The binder covers a largely hydrophobic surface on a bacterial protein containing a putative restriction endonuclease domain. This surface runs from the target's N-terminal loop, across neighbouring strands, to a helix that carries both nonpolar and acidic side chains. All structures and binding changes described here come from computation, and none was measured experimentally.

Target sequence: MQLQLSQIDVQPGQRLVLKNISWDDFEQILVELGDRRASRIAYYQGILEIKVPLAGHESGKENIGNLVKVILEELDIEFASLGSTTFKRQVMNAGVEPDACFYIQNEAAIRGKERIDLNFDPPPDLAIEIDLTSDSEIKKNSYAALGVPELWIYDGRSLKIYLLQDRQYVTTEQSQIFPNLPILTAIPQYVTQSRVEGRNVAIKAFRRWVIEFTRTLPNN

Starting minibinder, 66 residues: SIFKKFFKIYRRIRKEGGKTPRQIAAEASEELFEKENLSEEEELIILIFAAYTGGPGPENDRIANQ

Folding the sequences together gives this model.
């Protein structure tokens, strides 16, 4: 071999796609890499994707996740936030590590569990992807195969919401989880405010906005 | 598979401690390439994989040297 590892430099935000990767190899890779890594892994039908995140990716991931928690708290909806948990299922030949994920309707079904096994446990109700460079079809296909009903993709500027219908994602302007909130406009607005004016300023403003908005909703 | 062989070596070196993920990957790939009769394509796959799984290059090295 004429190439050595010291000659290879991977910049943040770059993505590697490997084809013809067996399920056994995918599982071995997950086990050996563990959960103390910056890279994110996705797998679909023999295709393995490894992404090295940008620094802005980590900040955006926390900002959006915190906004979702504020909504759930103010609506008094119980939830579990499992971060970058690896979700996989061999029979579907799919695996994915979301940037953020939430169990909401399915929270009670996984409450108190140390590990999630999609052979016995439901998928998260919401997955969030921060894709500052490009969309990943591998990740969307994996989420669809795993049955995640709502997927958000934020590209650093705008938010897209996808709902799972007949094993395919379709775009929507209205979240199924938060049908009475203008998610598409509010989330990017307050993410921007957090970057420009500070995290606490944005969170406090968002909480006030959520409280006021919910006071104008029907009490169902 | 070549990943199983790579990670067997990787795990052993990681247990020795004191090395960054990238240092462990470099040593594991060198030992793998010496012990196994891999094709050039197989060696390249391991090297590229190791580069992506070790995270950002120089930053990971700086963390380990602290």
């Amino acid at each position: 071999m004429q190439l050595q590892l010291s000659q290879i430099d991977v910049q943040p935000g770059q993505r590697l796609v490997l084809k013809n990767i067996s399920w056994d190899d995918f599982e071995q890779i997950l086990v050996e890499l563990g959960d103390r890594r910056a890279s994110r892994i996705a797998y679909y039908q023999g295709i393995l994707e490894i992404k090295v995140p940008l620094a802005g990716h980590e900040s955006g991931k926390e900002n959006i996740g915190n906004l979702v928690k504020v909504i759930l708290e103010e609506l008094d909806i119980e939830f579990a936030s499992l971060g970058s948990t690896t979700f996989k299922r061999q029979v579907m030949n799919a695996g994915v590590e979301p940037d953020a994920c939430f169990y909401i309707q399915n929270e009670a079904a996984i409450r108190g569990k140390e590990r999630i096994d999609l052979n016995f446990d439901p998928p998260p109700d919401l997955a969030i992807e921060i894709d500052l460079t490009s969309d990943s079809e591998i990740k969307k296909n994996s989420y669809a195969a795993l049955g995640v009903p709502e997927l958000w993709i934020y590209d650093g500027r705008s938010l897209k919401i996808y709902l799972l219908q007949d094993r395919q994602y379709v775009t929507t302007e209205q979240s199924q989880i938060f049908p009475n909130l203008p998610i598409l406009t509010a989330i990017p607005q307050y993410v921007t405010q957090s970057r420009v004016e500070g995290r606490n300023v944005a969170i406090k403003a968002f909480r006030r906005w959520v409280i006021e908005f919910t006071r104008t909703l029907p009490n169902n | 598979s070549i990943f199983k062989k790579f990670f067997k070596i990787y795990r052993r070196i990681r247990k020795e401690g004191g090395k960054t993920p990238r240092q462990i990957a470099a040593e594991a790939s060198e030992e793998l390439f010496e012990k196994e009769n891999l094709s050039e394509e197989e060696e390249l796959i391991i090297l590229i994989f190791a580069a992506y799984t070790g995270g950002p290059g120089p930053e990971n090295d700086r963390i380990a040297n602290q």

In the starting design, the binder's first helix lies against the target helix spanning Asp25 to Leu33. Its second helix reaches target Leu5 and Ile8, while its third extends from the target's N-terminal loop over strand residues such as Leu16 and Ile50.

## Mutant 1: F49L

F49L, in the binder's third helix, is predicted to weaken binding relative to the starting design. Phe49 rests against target Ile29 and Ile50, whereas the leucine mutant cannot be placed on the target with confidence. Leucine is still hydrophobic, but may be too small to span the two isoleucines.

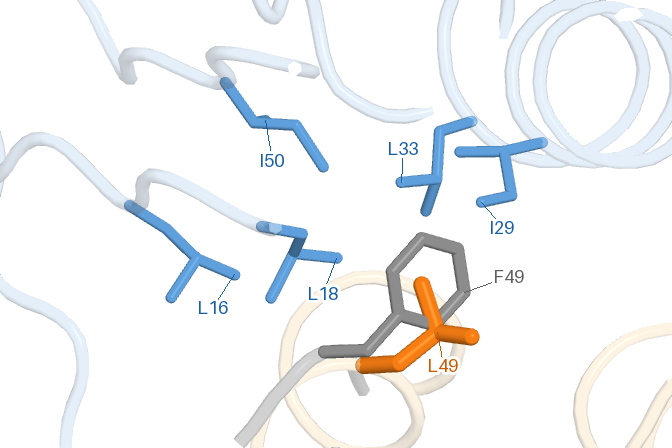
F49L, with the old side chain in gray, the new one in orange, and target Leu16, Leu18, Ile29, Leu33 and Ile50 in blue. In every panel, a dashed line is a polar contact in that particular model; a bond that most other predictions lack is treated as absent in the text.

## Mutant 2: F49K

The calculation also disfavors F49K, and finds no reliable binding arrangement. Lysine would bring a charge to the nonpolar patch at target Ile29 and Ile50, where shedding its water is probably costly.

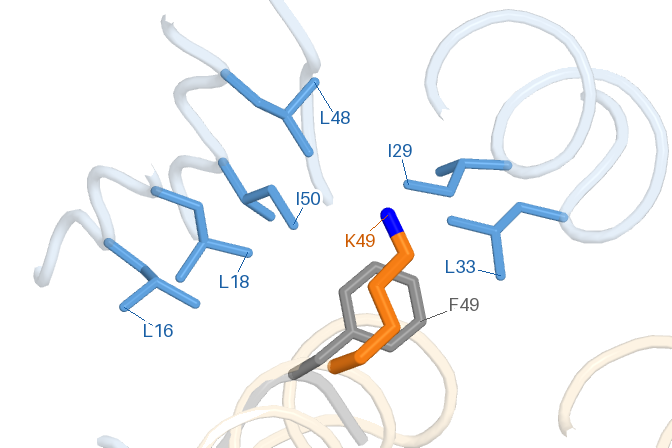
F49K laid onto the earlier design's pose, near target Leu16, Leu18, Ile29, Leu33 and Ile50.

## Mutant 3: A51V

Weaker binding is predicted for A51V, in the third helix. Ala51 sits against target Ile8, and with valine the modelled complex becomes uncertain. The branched side chain may crowd this spot, and valine generally suits a helix less well than alanine.

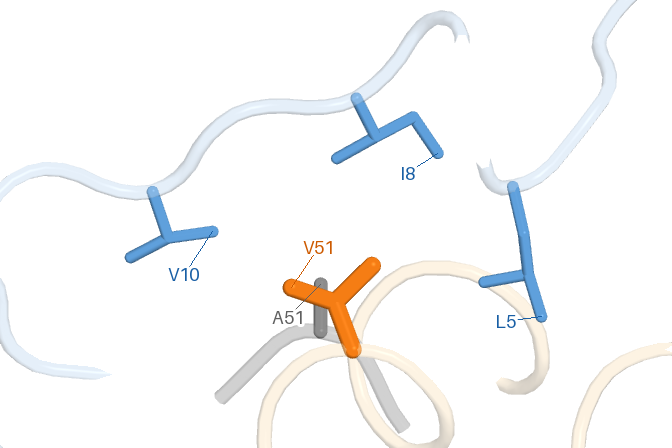
A51V beside target Leu5, Ile8 and Val10.

## Mutant 4: F7W

F7W, in the first helix, is disfavored, so the starting sequence remains the best design so far. Phe7 lies against target Ile29, Glu32 and Leu33. The mutant has no dependable placement, perhaps because the larger indole ring fits poorly between the two helices.

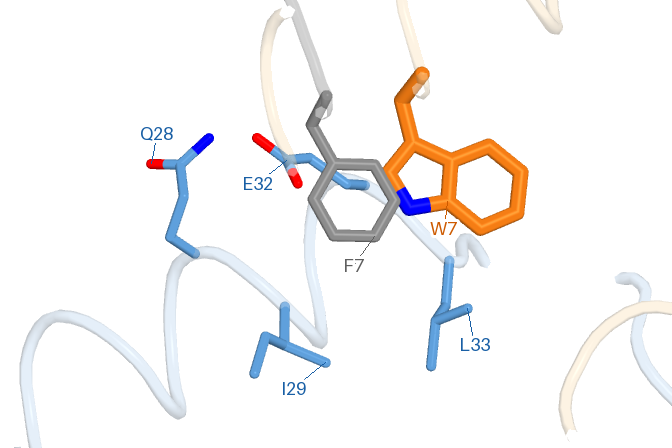
F7W with target Gln28, Ile29, Glu32 and Leu33.

## Mutant 5: P21Y

P21Y, in the second helix, is predicted to strengthen binding and is carried forward. Neither proline nor tyrosine makes a consistent target contact here. Elsewhere, binder Phe7 gains contact with target Gln28, while binder Arg14 loses its salt bridge to target Glu32 and binder Arg22 lets go of target Leu5. These shifts do not readily explain the gain.

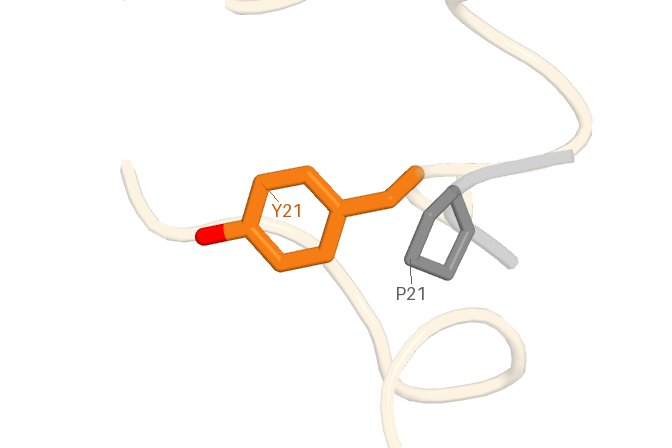
P21Y, with no target residue near enough to be drawn.

## Mutant 6: F49L

With Tyr21 in place, F49L is predicted to weaken binding greatly. Removing the ring that meets target Ile29 and Ile50 again leaves the complex poorly defined. Losses in both backgrounds suggest that phenylalanine's size or flat shape matters as well as its hydrophobicity.

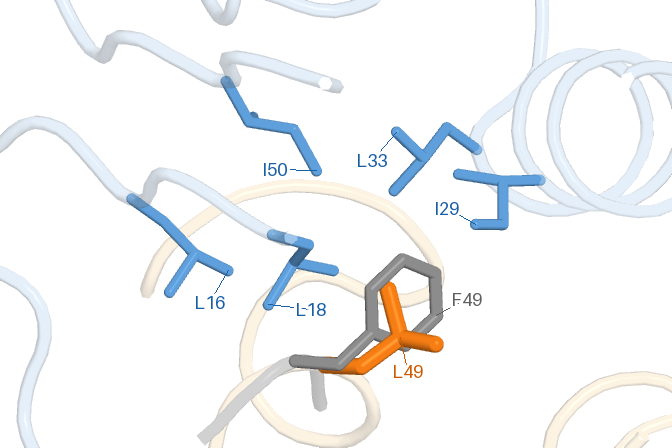
F49L among target Leu16, Leu18, Ile29, Leu33 and Ile50.

## Mutant 7: S1H

The calculation strongly disfavors S1H, at the binder's N-terminus. Ser1 forms a hydrogen bond with target Asp25, and the histidine mutant yields no trustworthy complex. A short hydroxyl side chain may meet this carboxylate in a way that a bulkier ring cannot.

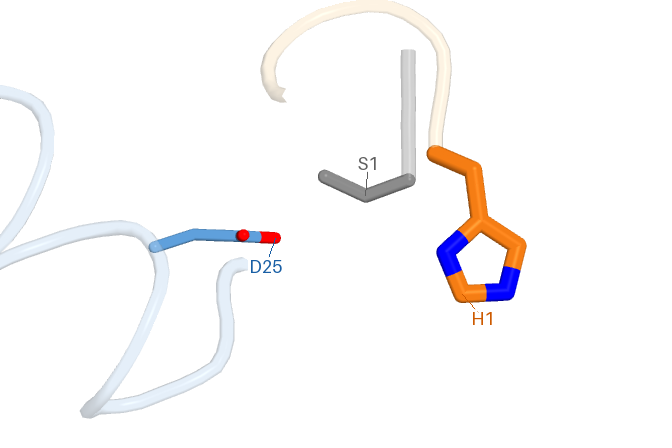
S1H next to target Asp25.

## Mutant 8: I48L

I48L, in the third helix, is predicted to strengthen binding greatly, and joins P21Y in the best design so far. Both side chains contact target Leu16. Binder Thr53 regains the contact with target Ile50 that it had at the start, and binder Glu43 eases away from target Met1. Leucine branches farther from the backbone and favors helices more than isoleucine, which may seat this helix better, although the contacts alone hardly explain so large a gain.

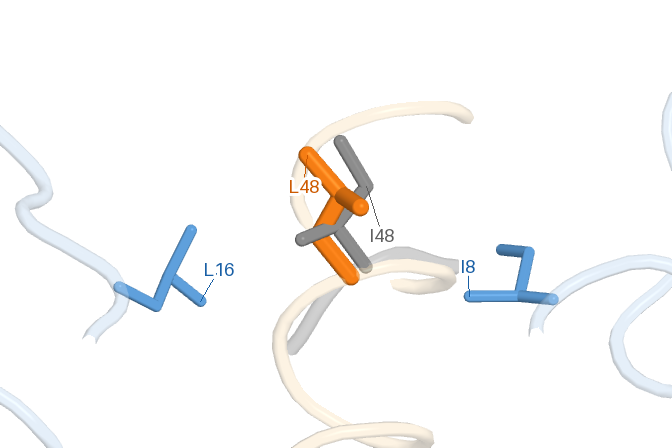
I48L with target Ile8 and Leu16.

## Mutant 9: F3Q

Much weaker binding is predicted for F3Q, in the first helix. Phe3 nestles against target Ile21, Asp25 and Ile29, but the mutant's position on the target is uncertain. A polar amide is probably a poor replacement for a ring that covers two isoleucines.

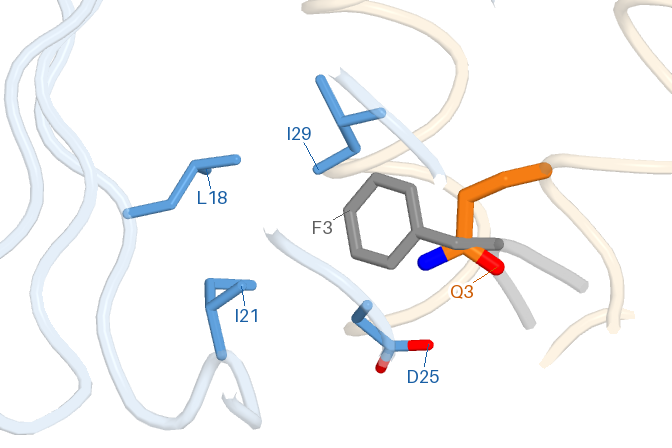
F3Q near target Leu18, Ile21, Asp25 and Ile29.

## Mutant 10: S29E

S29E, in the second helix, leaves predicted binding about the same and is not kept. Serine and glutamate both only graze target Leu5, so the added charge can probably stay in solvent.

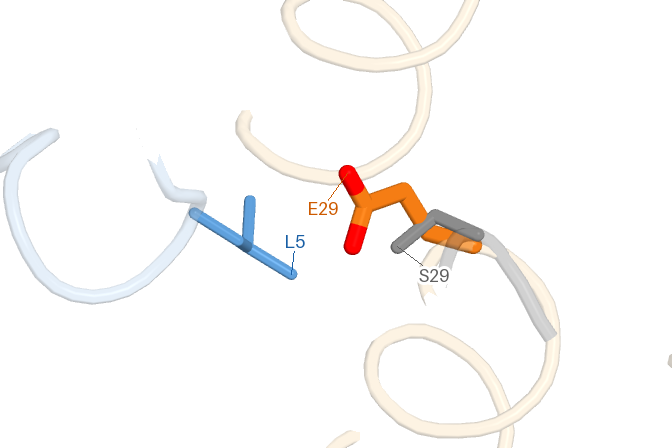
S29E beside target Leu5.

## Mutant 11: R11Y

R11Y, in the first helix, is disfavored by the calculation. Arg11 forms a salt bridge with target Glu32, whereas tyrosine leans on that residue and hydrogen bonds to its backbone. Among other shifts, binder Arg14 loses its own hydrogen bond to that backbone. The new contacts apparently do not make up for the lost charge pairing.

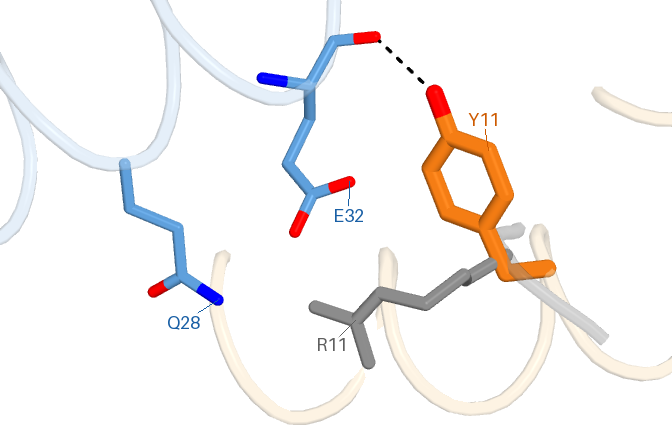
R11Y with target Gln28 and Glu32.

## Mutant 12: A51V

In the design carrying Tyr21 and Leu48, A51V is again predicted to weaken binding. Valine now touches target Leu5 and Val10 as well as Ile8, but binder Leu47 loses contact with target Gln4, and binder Arg62 with target Arg36. The extra bulk may disturb the surrounding fit, so more contact at one position need not help.

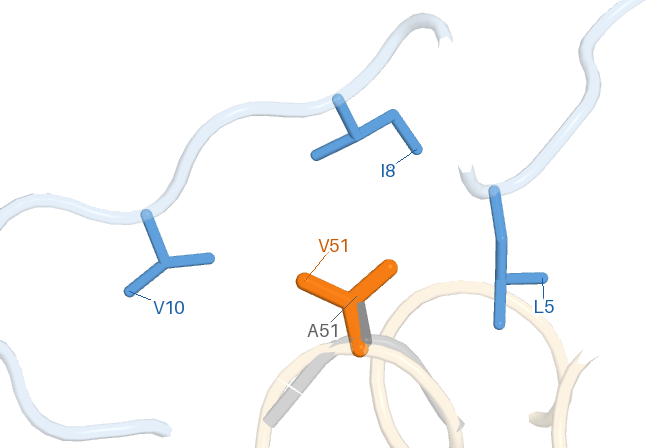
A51V among target Leu5, Ile8 and Val10.

## Mutant 13: E43R

The calculation is indifferent to E43R, in the third helix, so Glu43 stays. Glutamate only brushes target Met1, while arginine lies against target Gln2 and hydrogen bonds to the backbone of target Leu3. Binder Leu47 loses contact with target Gln4. Contacts with a possibly mobile chain end may be worth little.

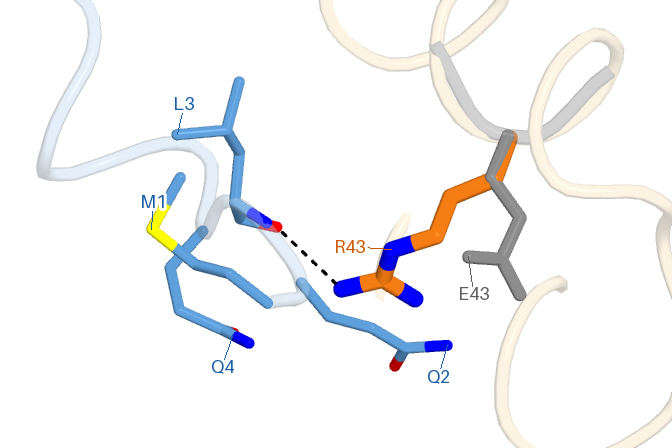
E43R alongside target Met1, Gln2, Leu3 and Gln4.

## Mutant 14: I45Q

I45Q, also in the third helix, is predicted to weaken binding. Ile45 makes only glancing contact with target Leu18. Glutamine engages that leucine more fully and hydrogen bonds to the backbone of target Lys19, while binder Phe7 loses contact with target Leu33. The new bond may not repay the cost of partly burying a polar group.

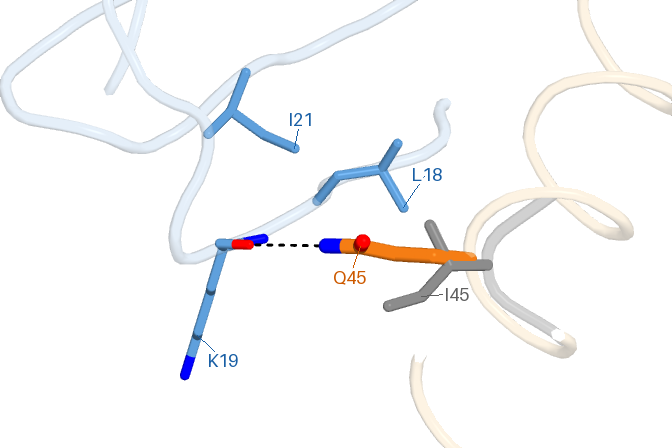
I45Q near target Leu18, Lys19 and Ile21.

## Mutant 15: L44V

Predicted binding is essentially unchanged by L44V, and this third-helix substitution is set aside. Leucine skims target Leu3 and valine skims target Met1, consistent with a peripheral position where neither contributes much.

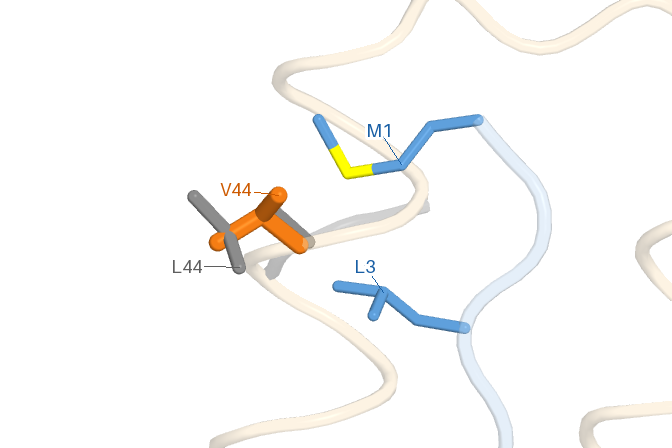
L44V with target Met1 and Leu3.

## Mutant 16: P56Y

P56Y, in the loop after the third helix, is neither favored nor disfavored and is not retained. Proline has no lasting target contact, whereas tyrosine reaches target Ala38, Ser39 and Val52 and hydrogen bonds to the Ser39 backbone. Losses elsewhere may offset this, including the contact of binder Phe7 with target Gln28 and the hydrogen bond from binder Arg14 to target Glu32.

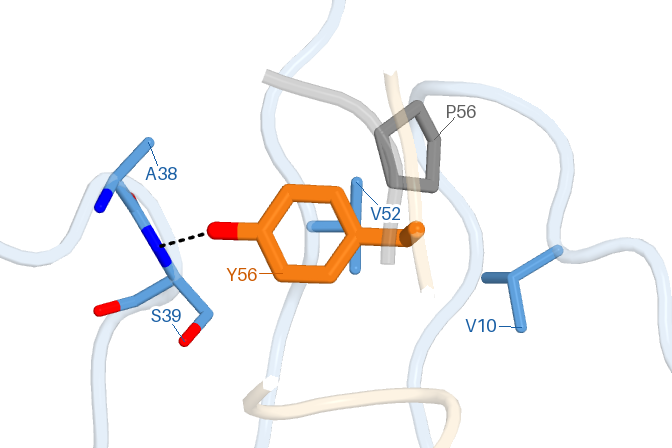
P56Y near target Val10, Ala38, Ser39 and Val52.

## Mutant 17: G54Y

The calculation favors G54Y, just beyond the third helix, and the substitution is kept. Glycine makes no consistent target contact, while tyrosine settles against target Leu33, which binder Phe7 no longer touches. Binder Tyr21 and Asn60 now engage target Arg36, and the backbone of binder Tyr52 hydrogen bonds to target Ser39, although binder Arg14 loses its bond to target Glu32. The ring may help both by covering nonpolar surface and by steadying the loop.

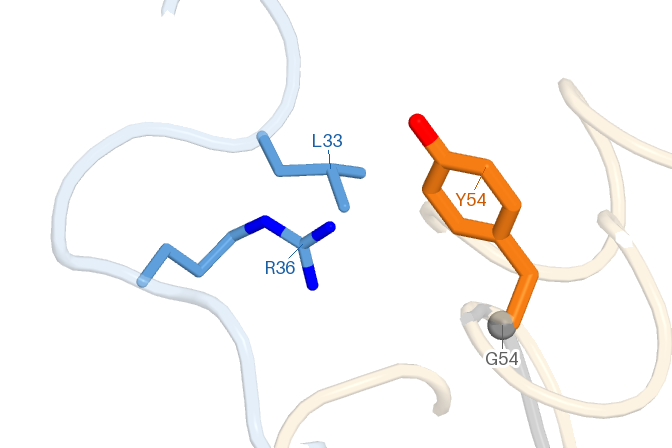
G54Y with target Leu33 and Arg36.

## The resulting design

The best design overall combines P21Y, I48L and G54Y. It is predicted to bind far more strongly than the starting design, and its interface is modelled with confidence.

Final sequence: SIFKKFFKIYRRIRKEGGKTYRQIAAEASEELFEKENLSEEEELIILLFAAYTYGPGPENDRIANQ

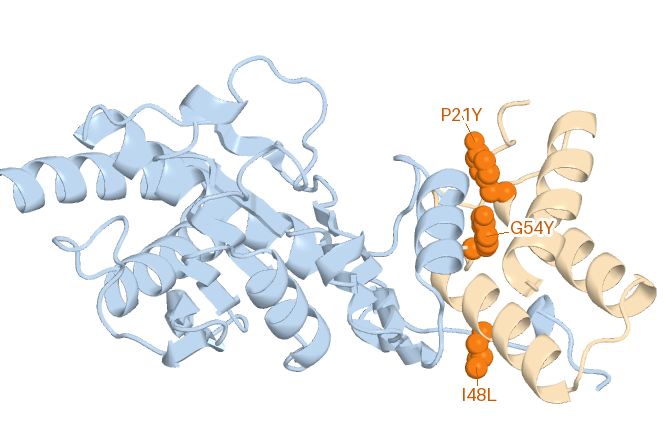
The whole final complex, with the target in pale blue, the binder in pale orange, and the P21Y, I48L and G54Y side chains as orange spheres.

The predictions favor a hydrophobic third helix at the centre of the interface. Binder position 49 does best with phenylalanine against target Ile29 and Ile50, position 48 with leucine against target Leu16, and position 51 with a small alanine against target Ile8. Binder Leu47, Tyr52 and Thr53 extend this surface, though they were not varied. Tyrosine is favored at binder positions 54 and 21, which in the final model meet target Leu33 and Arg36, respectively.

Along the target helix, the predictions favor phenylalanine at binder positions 3 and 7, flanked by partners for the acidic residues: Ser1 for target Asp25 and Arg11 for target Glu32. The substitutions tried at binder positions 29, 43, 44 and 56 make little computed difference. The changes to avoid, by these predictions, are polar or charged side chains at binder positions 3, 45 and 49, a smaller hydrophobic residue at 49, extra bulk at 1, 7 and 51, and loss of the positive charge at 11.